# A nanobody against phosphoenolpyruvate guanylyltransferase

The target was phosphoenolpyruvate guanylyltransferase from Chloroflexota, possibly a single domain of the enzyme.

Target sequence: MKPWLIVPAKPLQEAKSRLAGILSTSQRAALSAHLLERTLRIAATSARFHRSLVVSRDPAALALAVRYGALPLLETGFDLNAALEQACRHASALGAAAALILPADLPRLRTTDLHALVAAFDENRRVAIAPSSDGGTNALLLPLPAPFRLAFGPNSFDVHCRQMTEAGCVPQPVCTATLRFDLDTPHDWQELAMAAPISVADL

Starting nanobody, numbered sequentially rather than by an antibody scheme: QVQLVESGGGLVQAEGSLRLSCLVSGDIPSIYNMGWYRQAPGKQREFVARIWANGVIRYADSVRGRFTISKDNSKKTLYLQMGSLQPEDTAVYYCRLSSGDDYWGQGTQVTVSS

Structure prediction before any mutation:
């Protein structure tokens, strides 16, 4: 059985706001579109997902999702966790037994990361979870319907692990350098540029 | 240290009903999930239904609408109410409990004649 992929997308014009001191609004929008495309392309190349679903309030992000072969879902809520819970219910109603929640801000994401997440997962017992460097959650592969509340945000790794245990799931951390690195701050941008030169022109 | 004993299997005609029970005993964890699995001759064991510690339920597509999983915590018993049975439902049915470790029952035979 193959899970679904769920990718939340902020409006492109509002994304990566913490990079506003070093990137223009149009550059941040282009970066965000690039990361969404890259995430969907890597997921397709991995051959591990039955379907990809992009949830967003932004018609431009949804149009990109369709171009890259994903199903669009217009969010009806007003925050990330509401959008993700809507997406999980939508996928479950369409027959999905599991979903990988994967925000599109992992610039070093590789197909081997997706394989590691799937290998750590067991729809009957184990939930795969990738921590961010600051104690959040960069990926979450869980059974559907979800047996616990989604709590993406600050310190969410520990919150998710506790909720998993309370539901009778076993948390399985997947800690790769590429899954751990999310692009959010100017420091993250500088670190990315030093390790793998990416110019704004390449966006 | 956890023991699971299934009962309620048997022979039933197509379109019939059966209710399986799984009695849980021993050193039962405070938080756990449970489920039913089945294995037909010559096939791999397959998922039938699961109930998480907080009551969230999932059914396999092949049994949705026909089978109902439930539990009675006071009796320490998991149930599977099987309705509209078909010959394809013929299998050994296994109870599972998971809390970090997996525990399996010995199974109960369900045979659906045409």
């Amino acid at each position: 059985m193959k899970p679904w992929l769920i990718v939340p997308a902020k409006p492109l014009q509002e994304a990566k706001s913490r990079l506003a001191g070093i990137l223009s609004t149009s550059q941040r929008a282009a970066l965000s579109a690039h990361l969404l495309e890259r995430t969907l392309r890597i997921a397709a190349t991995s051959a591990r997902f039955h379907r990809s679903l992009v949830v967003s309030r932004d018609p431009a992000a949804l149009a990109l999702a369709v171009r890259y072969g994903a199903l669009p879902l217009l969010e009806t809520g007003f925050d990330l966790n509401a959008a993700l819970e809507q997406a999980c219910r939508h996928a479950s109603a369409l027959g999905a037994a599991a979903a990988l929640i994967l925000p599109a801000d992992l610039p070093r994401l590789r197909t081997t990361d997706l394989h590691a997440l799937v290998a750590a997962f067991d729809e009957n017992r184990r939930v795969a979870i990738a921590p961010s460097s600051d104690g959040g959650t960069n990926a979450l592969l869980l059974p559907l319907p979800a047996p616990f509340r989604l709590a993406f945000g600050p310190n969410s790794f520990d919150v998710h692990c506790r909720q998993m245990t309370e539901a009778g799931c076993v948390p399985q951390p997947v800690c790769t350098a590429t899954l751990r690195f999310d692009l959010d701050t100017p420091h993250d941008w500088q670190e990315l540029a030093m390790a793998a030169p990416i110019s704004v022109a390449d966006l | 240290q956890v023991q699971l004993v299934e009962s309620g299997g048997g022979l039933v005609q197509a379109e019939g009903s059966l209710r399986l029970s799984c009695l849980v005993s021993g050193d039962i964890p405070s938080i756990y999930n449970m489920g039913w699995y089945r294995q037909a001759p010559g096939k791999q064991r397959e998922f039938v239904a699961r109930i998480w510690a907080n009551g969230v339920i999932r059914y396999a597509d092949s049994v949705r609408g026909r089978f109902t999983i439930s539990k009675d915590n006071s009796k320490k018993t998991l149930y599977l109410q099987m309705g509209s049975l078909q010959p394809e439902d013929t299998a050994v049915y296994y109870c599972r409990l998971s809390s970090g470790d997996d525990y399996w029952g010995q199974g109960t035979q369900v045979t659906v004649s045409s």

All structures were predicted, and every statement about binding rests on computed assessment of their interfaces rather than on measurement.

## CDR2 and its partners in CDR1 and CDR3

Design 1 replaced the nanobody's Trp52 with Leu and Ser98 with Trp, and predicted binding was much weaker than for the parent (the best design so far, here the starting sequence). Trp52, in CDR2, had rested against target Pro143, Pro147, Gly168 and Cys169, while Ser98, in CDR3, only grazed target Arg125. The variant could not be placed reliably on the target. Leucine may have been too small to cover the surface under the indole ring, or the new tryptophan may have crowded CDR3.

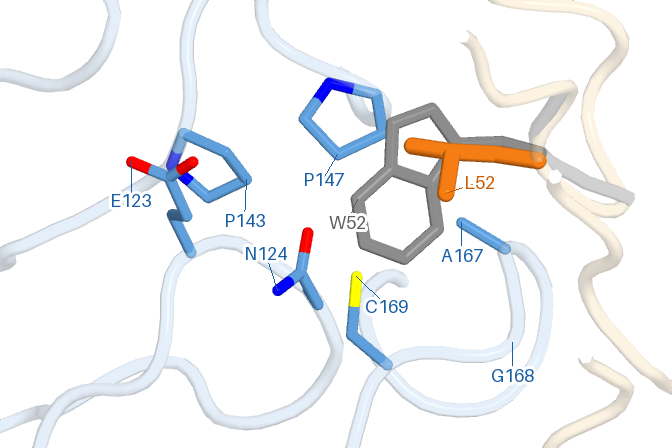
Trp52 to Leu, with the variant laid onto the parent's pose near target Pro143, Pro147, Gly168 and Cys169; the old side chain is gray, the new one orange and the target's residues blue. These views use one predicted model apiece and draw its polar contacts as dashes; some don't hold up in repeat predictions, and the text doesn't count them.

In design 2, changing Arg50 to Ser was predicted to weaken binding greatly. This CDR2 arginine had hydrogen-bonded to the backbone of target Glu123 and to target Asn124, and also lay against the latter. No dependable binding mode emerged with serine, which was probably too short to reach that target loop.

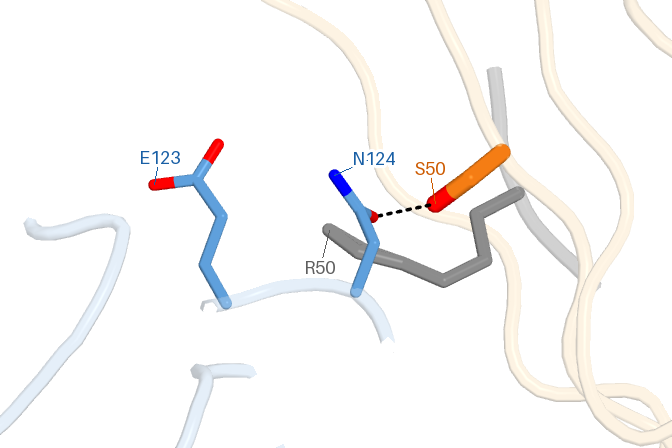
Arg50 to Ser beside target Glu123 and Asn124.

Design 3 combined Arg58 to Leu with Ser98 to Gln and was expected to reduce affinity. In the parent, Arg58 of CDR2 lay along target Ala97 and Pro145, and Ser98 had little contact with the target. Leucine offers a nonpolar surface but lacks arginine's reach and polar tip. The variant's placement was uncertain, and neither replacement could be singled out as the cause.

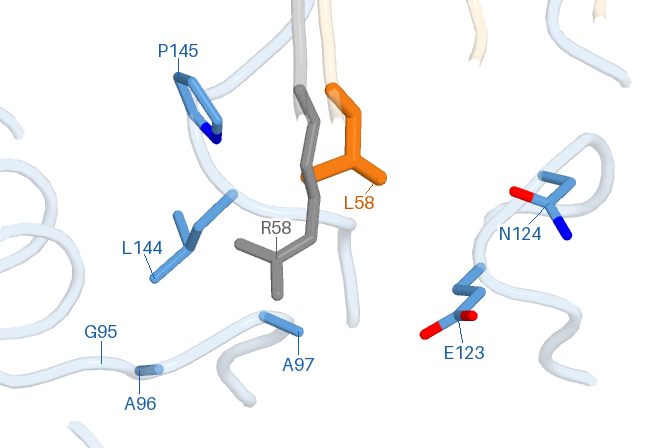
Arg58 to Leu near target Ala96, Ala97, Leu144 and Pro145.

Asn33 to Ile and Arg50 to Lys, made together in design 4, were predicted to be deleterious. Asn33, in CDR1, had hydrogen-bonded to the backbone of target Gly168, which an isoleucine side chain cannot do. Lysine kept the charge of Arg50 but not the flat guanidinium group suited to bridging target Glu123 and Asn124. Either loss might explain why the complex could no longer be modelled with confidence.

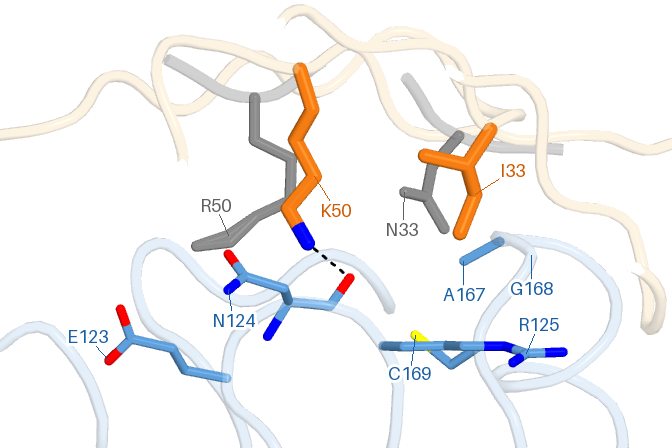
Arg50 to Lys and Asn33 to Ile, with target Glu123, Asn124 and Gly168.

Design 5 shortened Ile57 to Val, a replacement predicted to be neutral. Both side chains at this CDR2 position only brushed target Pro145, so the missing carbon apparently mattered little. The starting sequence remained the parent.

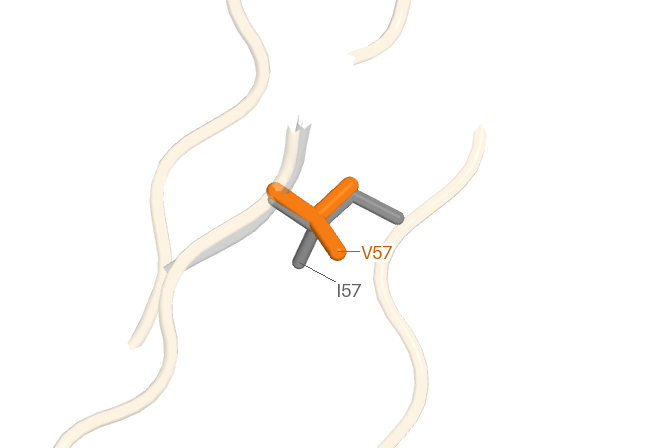
Ile57 to Val, with no target residue close enough to be drawn.

## CDR1 and CDR3

For design 6, Ile31 became Pro and Gly100 became Leu, and predicted binding was stronger. Ile31, in CDR1, had only skimmed the target from Thr165 to Gly168, whereas proline settled against Thr165 and Gly168. Gly100, in CDR3, had made little contact, but leucine lay against target Val170 and formed a backbone hydrogen bond to target Arg125.

Elsewhere, the nanobody's Arg58 gained a hydrogen bond to the backbone of target Ala96, and Ser98 closed on target Arg125, although Asp102 came near the like-charged target Asp122. Proline may have stiffened CDR1 while leucine added nonpolar contact, but their contributions could not be separated. Both were carried forward in the new parent.

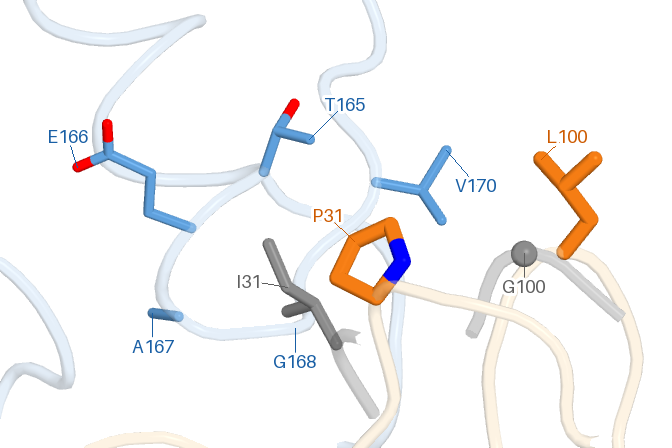
Ile31 to Pro and Gly100 to Leu, with target Thr165, Gly168 and Val170.

Design 7 lengthened Asn33 to Gln and was expected to hurt binding severely. In the parent, this asparagine hydrogen-bonded to the backbones of both target Asn124 and Gly168, linking separate loops. Glutamine has the same amide, yet it gave no reliable complex. The extra methylene probably pushed the amide out of register with its partners.

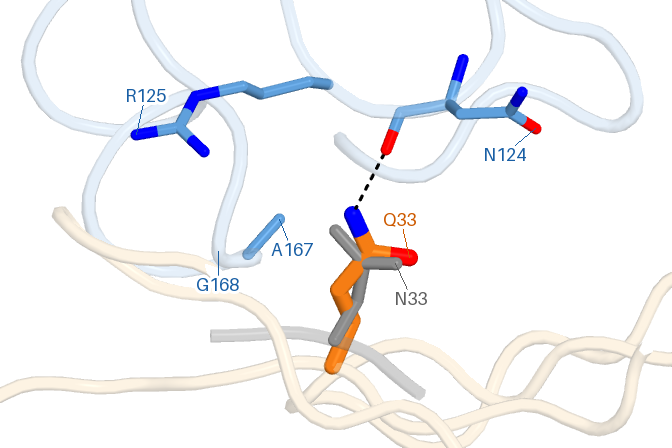
Asn33 to Gln near target Asn124 and Gly168.

With Ser98 to Lys and Ser99 to Thr, design 8 was predicted to bind far more weakly. Ser98 had sat against target Arg125, and Ser99 lightly touched target Arg125 and Val170. Lysine would bring a positive charge beside the arginine, and branched threonine might constrain CDR3. Both explanations remained tentative, since the replacements came together and the variant's position was unresolved.

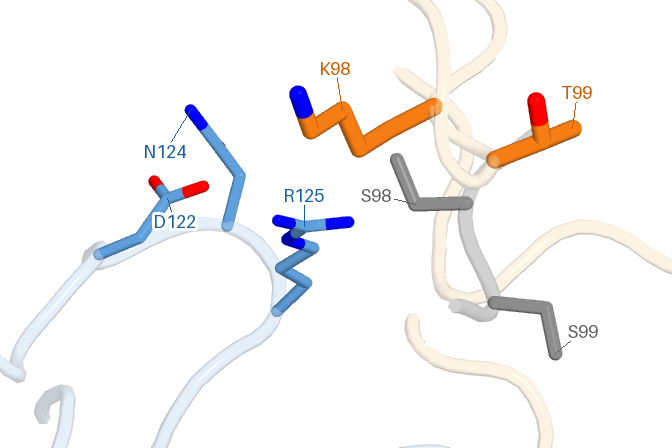
Ser98 to Lys and Ser99 to Thr near target Asp122, Asn124 and Arg125.

## CDR2 and the flanking target loops

Arg58 to Asn, in design 9, was predicted to be strongly deleterious. Asparagine still met target Pro145 but lost the contact with Ala97 and the hydrogen bond to the Ala96 backbone. The effect spread: the nanobody's Asn33 lost its hydrogen bond to target Gly168, Trp52 drew away from that same glycine, and Val56 left target Pro145. A new contact between nanobody Asn54 and target Ala167 did not compensate. The long arginine thus seemed to help seat the surrounding interface.

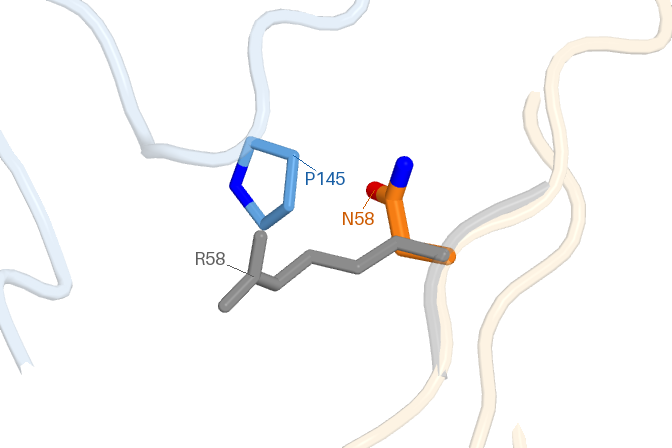
Arg58 to Asn beside target Pro145, with the old binder laid onto the new pose.

Design 10 paired Tyr32 to Phe with Ala53 to Gly and was expected to reduce affinity sharply. Either aromatic residue at position 32, in CDR1, made only glancing contact with target Ala167 and Gly168. Gly53, in CDR2, kept the backbone-to-backbone hydrogen bond with target Ala167 but lost the side-chain contact that alanine had supplied. The nanobody's Ser98 also slipped away from target Arg125. The missing methyl group was a plausible cause, although a role for the tyrosine hydroxyl could not be excluded.

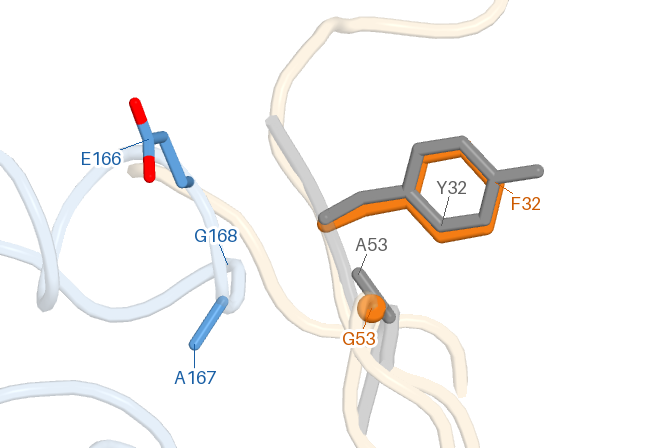
Ala53 to Gly and Tyr32 to Phe, with target Glu166, Ala167 and Gly168.

When design 11 changed Arg50 to Tyr, predicted binding was much weaker. The parent's arginine hydrogen-bonded to the backbone of target Glu123, and the tyrosine variant had no trustworthy placement. Taken with the serine and lysine variants, this suggested that bulk or charge alone was insufficient, and that the site suited arginine's combination of reach and hydrogen-bonding geometry.

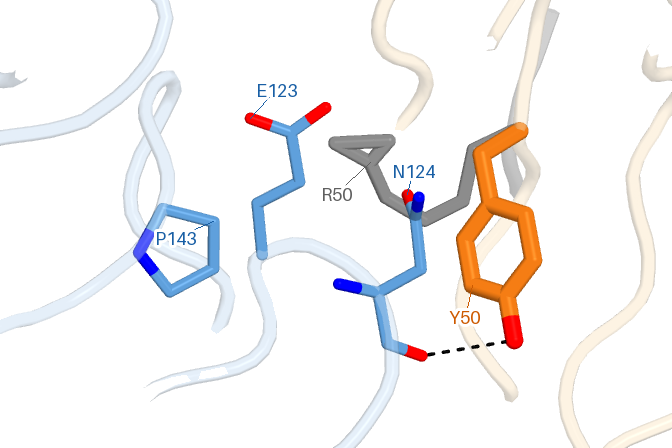
Arg50 to Tyr near target Glu123, Asn124 and Pro143.

Design 12 replaced Asn54 with Thr and was expected to enhance affinity. Threonine preserved this CDR2 position's hydrogen bond to the backbone of target Pro147 and added contact with target Ala167. Its hydroxyl and methyl groups probably let it serve a polar and a nonpolar partner at once. The nanobody's Trp52 now reached target Arg125, while Ser98 lost its contact there, and Asp102 was no longer close to target Asp122. This design became the parent.

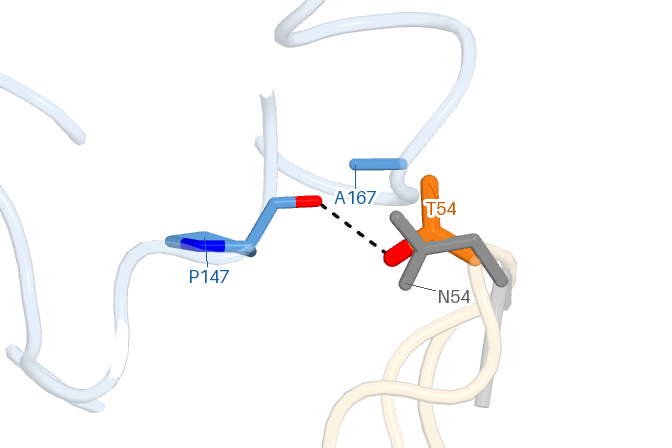
Asn54 to Thr with target Pro147 and Ala167.

## Positions across the three binding loops

Asp101 to Glu, in design 13, left predicted binding about the same. Both acidic residues at this CDR3 position stayed at the fringe of target Arg125, so the added length brought no new salt bridge. The replacement was not retained.

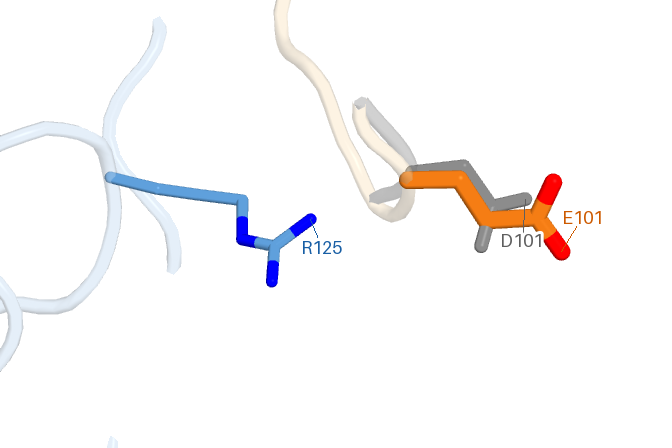
Asp101 to Glu near target Arg125.

Design 14 made Ala53 to Gly and Leu100 to Gly, which together were predicted to weaken binding. Gly53 again kept its backbone hydrogen bond with target Ala167 while giving up the side-chain contact. Gly100 made a backbone hydrogen bond to target Arg125 but lacked leucine's contact with target Val170. Backbone bonds evidently survived without side chains, so the cost probably came from lost nonpolar surface or looser loops, at either position or both.

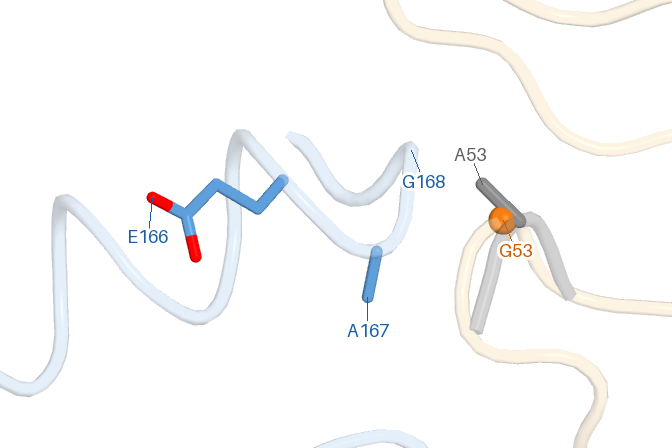
Ala53 to Gly beside target Glu166, Ala167 and Gly168.

Pro29 to Ser, in design 15, was predicted to strengthen binding. Neither residue at this CDR1 position touched the target consistently, and the only contact change was that nanobody Trp52 moved off target Asn124. The contacts did not explain the gain, though a change in the loop's shape was possible. Ser29 was carried forward in the new parent.

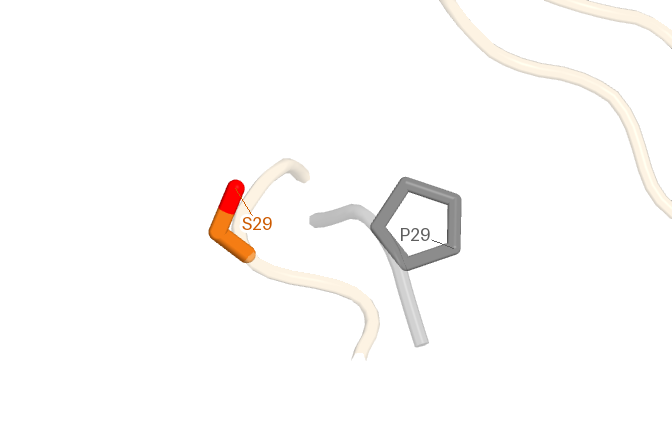
Pro29 to Ser, with the old binder laid onto the new pose and no target residue close enough to be drawn.

Design 16 changed Ala53 to Gly alone, and this was expected to hurt binding. The backbone hydrogen bond with target Ala167 persisted, but the side-chain contact disappeared, and a renewed contact between nanobody Trp52 and target Asn124 did not make up for it. This isolated a cost for glycine at position 53, consistent with designs 10 and 14. Alanine's methyl group probably supplied both a close fit and some restraint on the backbone.

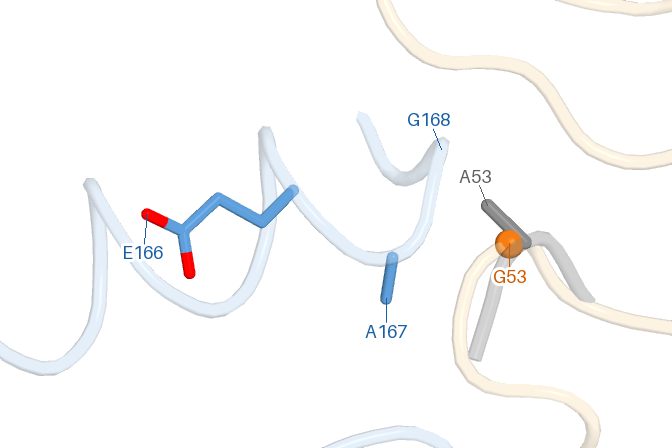
Ala53 to Gly with target Glu166, Ala167 and Gly168.

## The complete interface

Design 15 was the best overall, with a confidently modelled interface and predicted binding far stronger than at the start. It carried Pro29 to Ser, Ile31 to Pro, Asn54 to Thr and Gly100 to Leu.

Final nanobody sequence: QVQLVESGGGLVQAEGSLRLSCLVSGDISSPYNMGWYRQAPGKQREFVARIWATGVIRYADSVRGRFTISKDNSKKTLYLQMGSLQPEDTAVYYCRLSSLDDYWGQGTQVTVSS

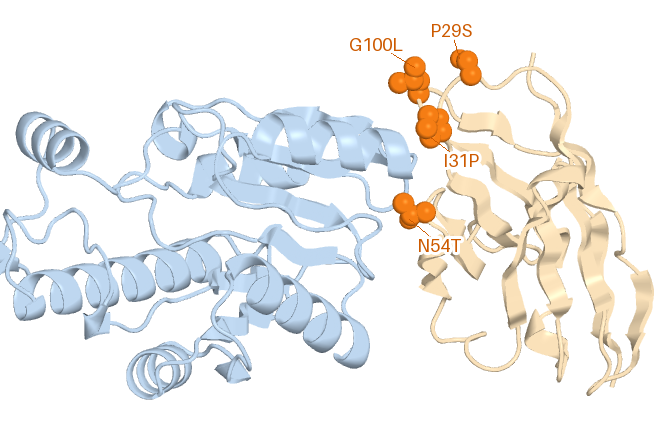
The whole final complex, with the target in pale blue, the binder in pale orange and the side chains that differ from the start as orange spheres.

The predictions favored a binder centered on CDR2. Arginines suited positions 50 and 58, the first reaching target Asn124 and the second lying along target Ala97 and Pro145 while hydrogen-bonding to the Ala96 and Leu144 backbones. Between them, Trp52 spread a broad aromatic face over target Arg125, Pro143, Pro147, Gly168 and Cys169, although it was never replaced alone. Target Ala167 suited the small, methyl-bearing Ala53 and Thr54, and the nanobody's Val56 covered target Pro145 and Pro147.

In CDR1, the models favored the short amide of Asn33 between target Asn124 and Gly168, and serine over proline at position 29. Pro31, against target Thr165 and Glu166, was favored jointly with Leu100, although that leucine's contact with target Val170 did not persist in the final model. The nanobody's Tyr37 and Arg96 also engaged target Asn124, while target Arg125 was held by backbone hydrogen bonds from Ser99 and Leu100 and a salt bridge from Asp102.

Conservative replacements at the peripheral positions 57 and 101 were predicted to be neutral. The predictions argued against replacing Arg50 or Arg58, lengthening Asn33, or trimming Ala53 to glycine. Larger residues at position 98 also appeared only in designs with weaker predicted binding, though always alongside another replacement.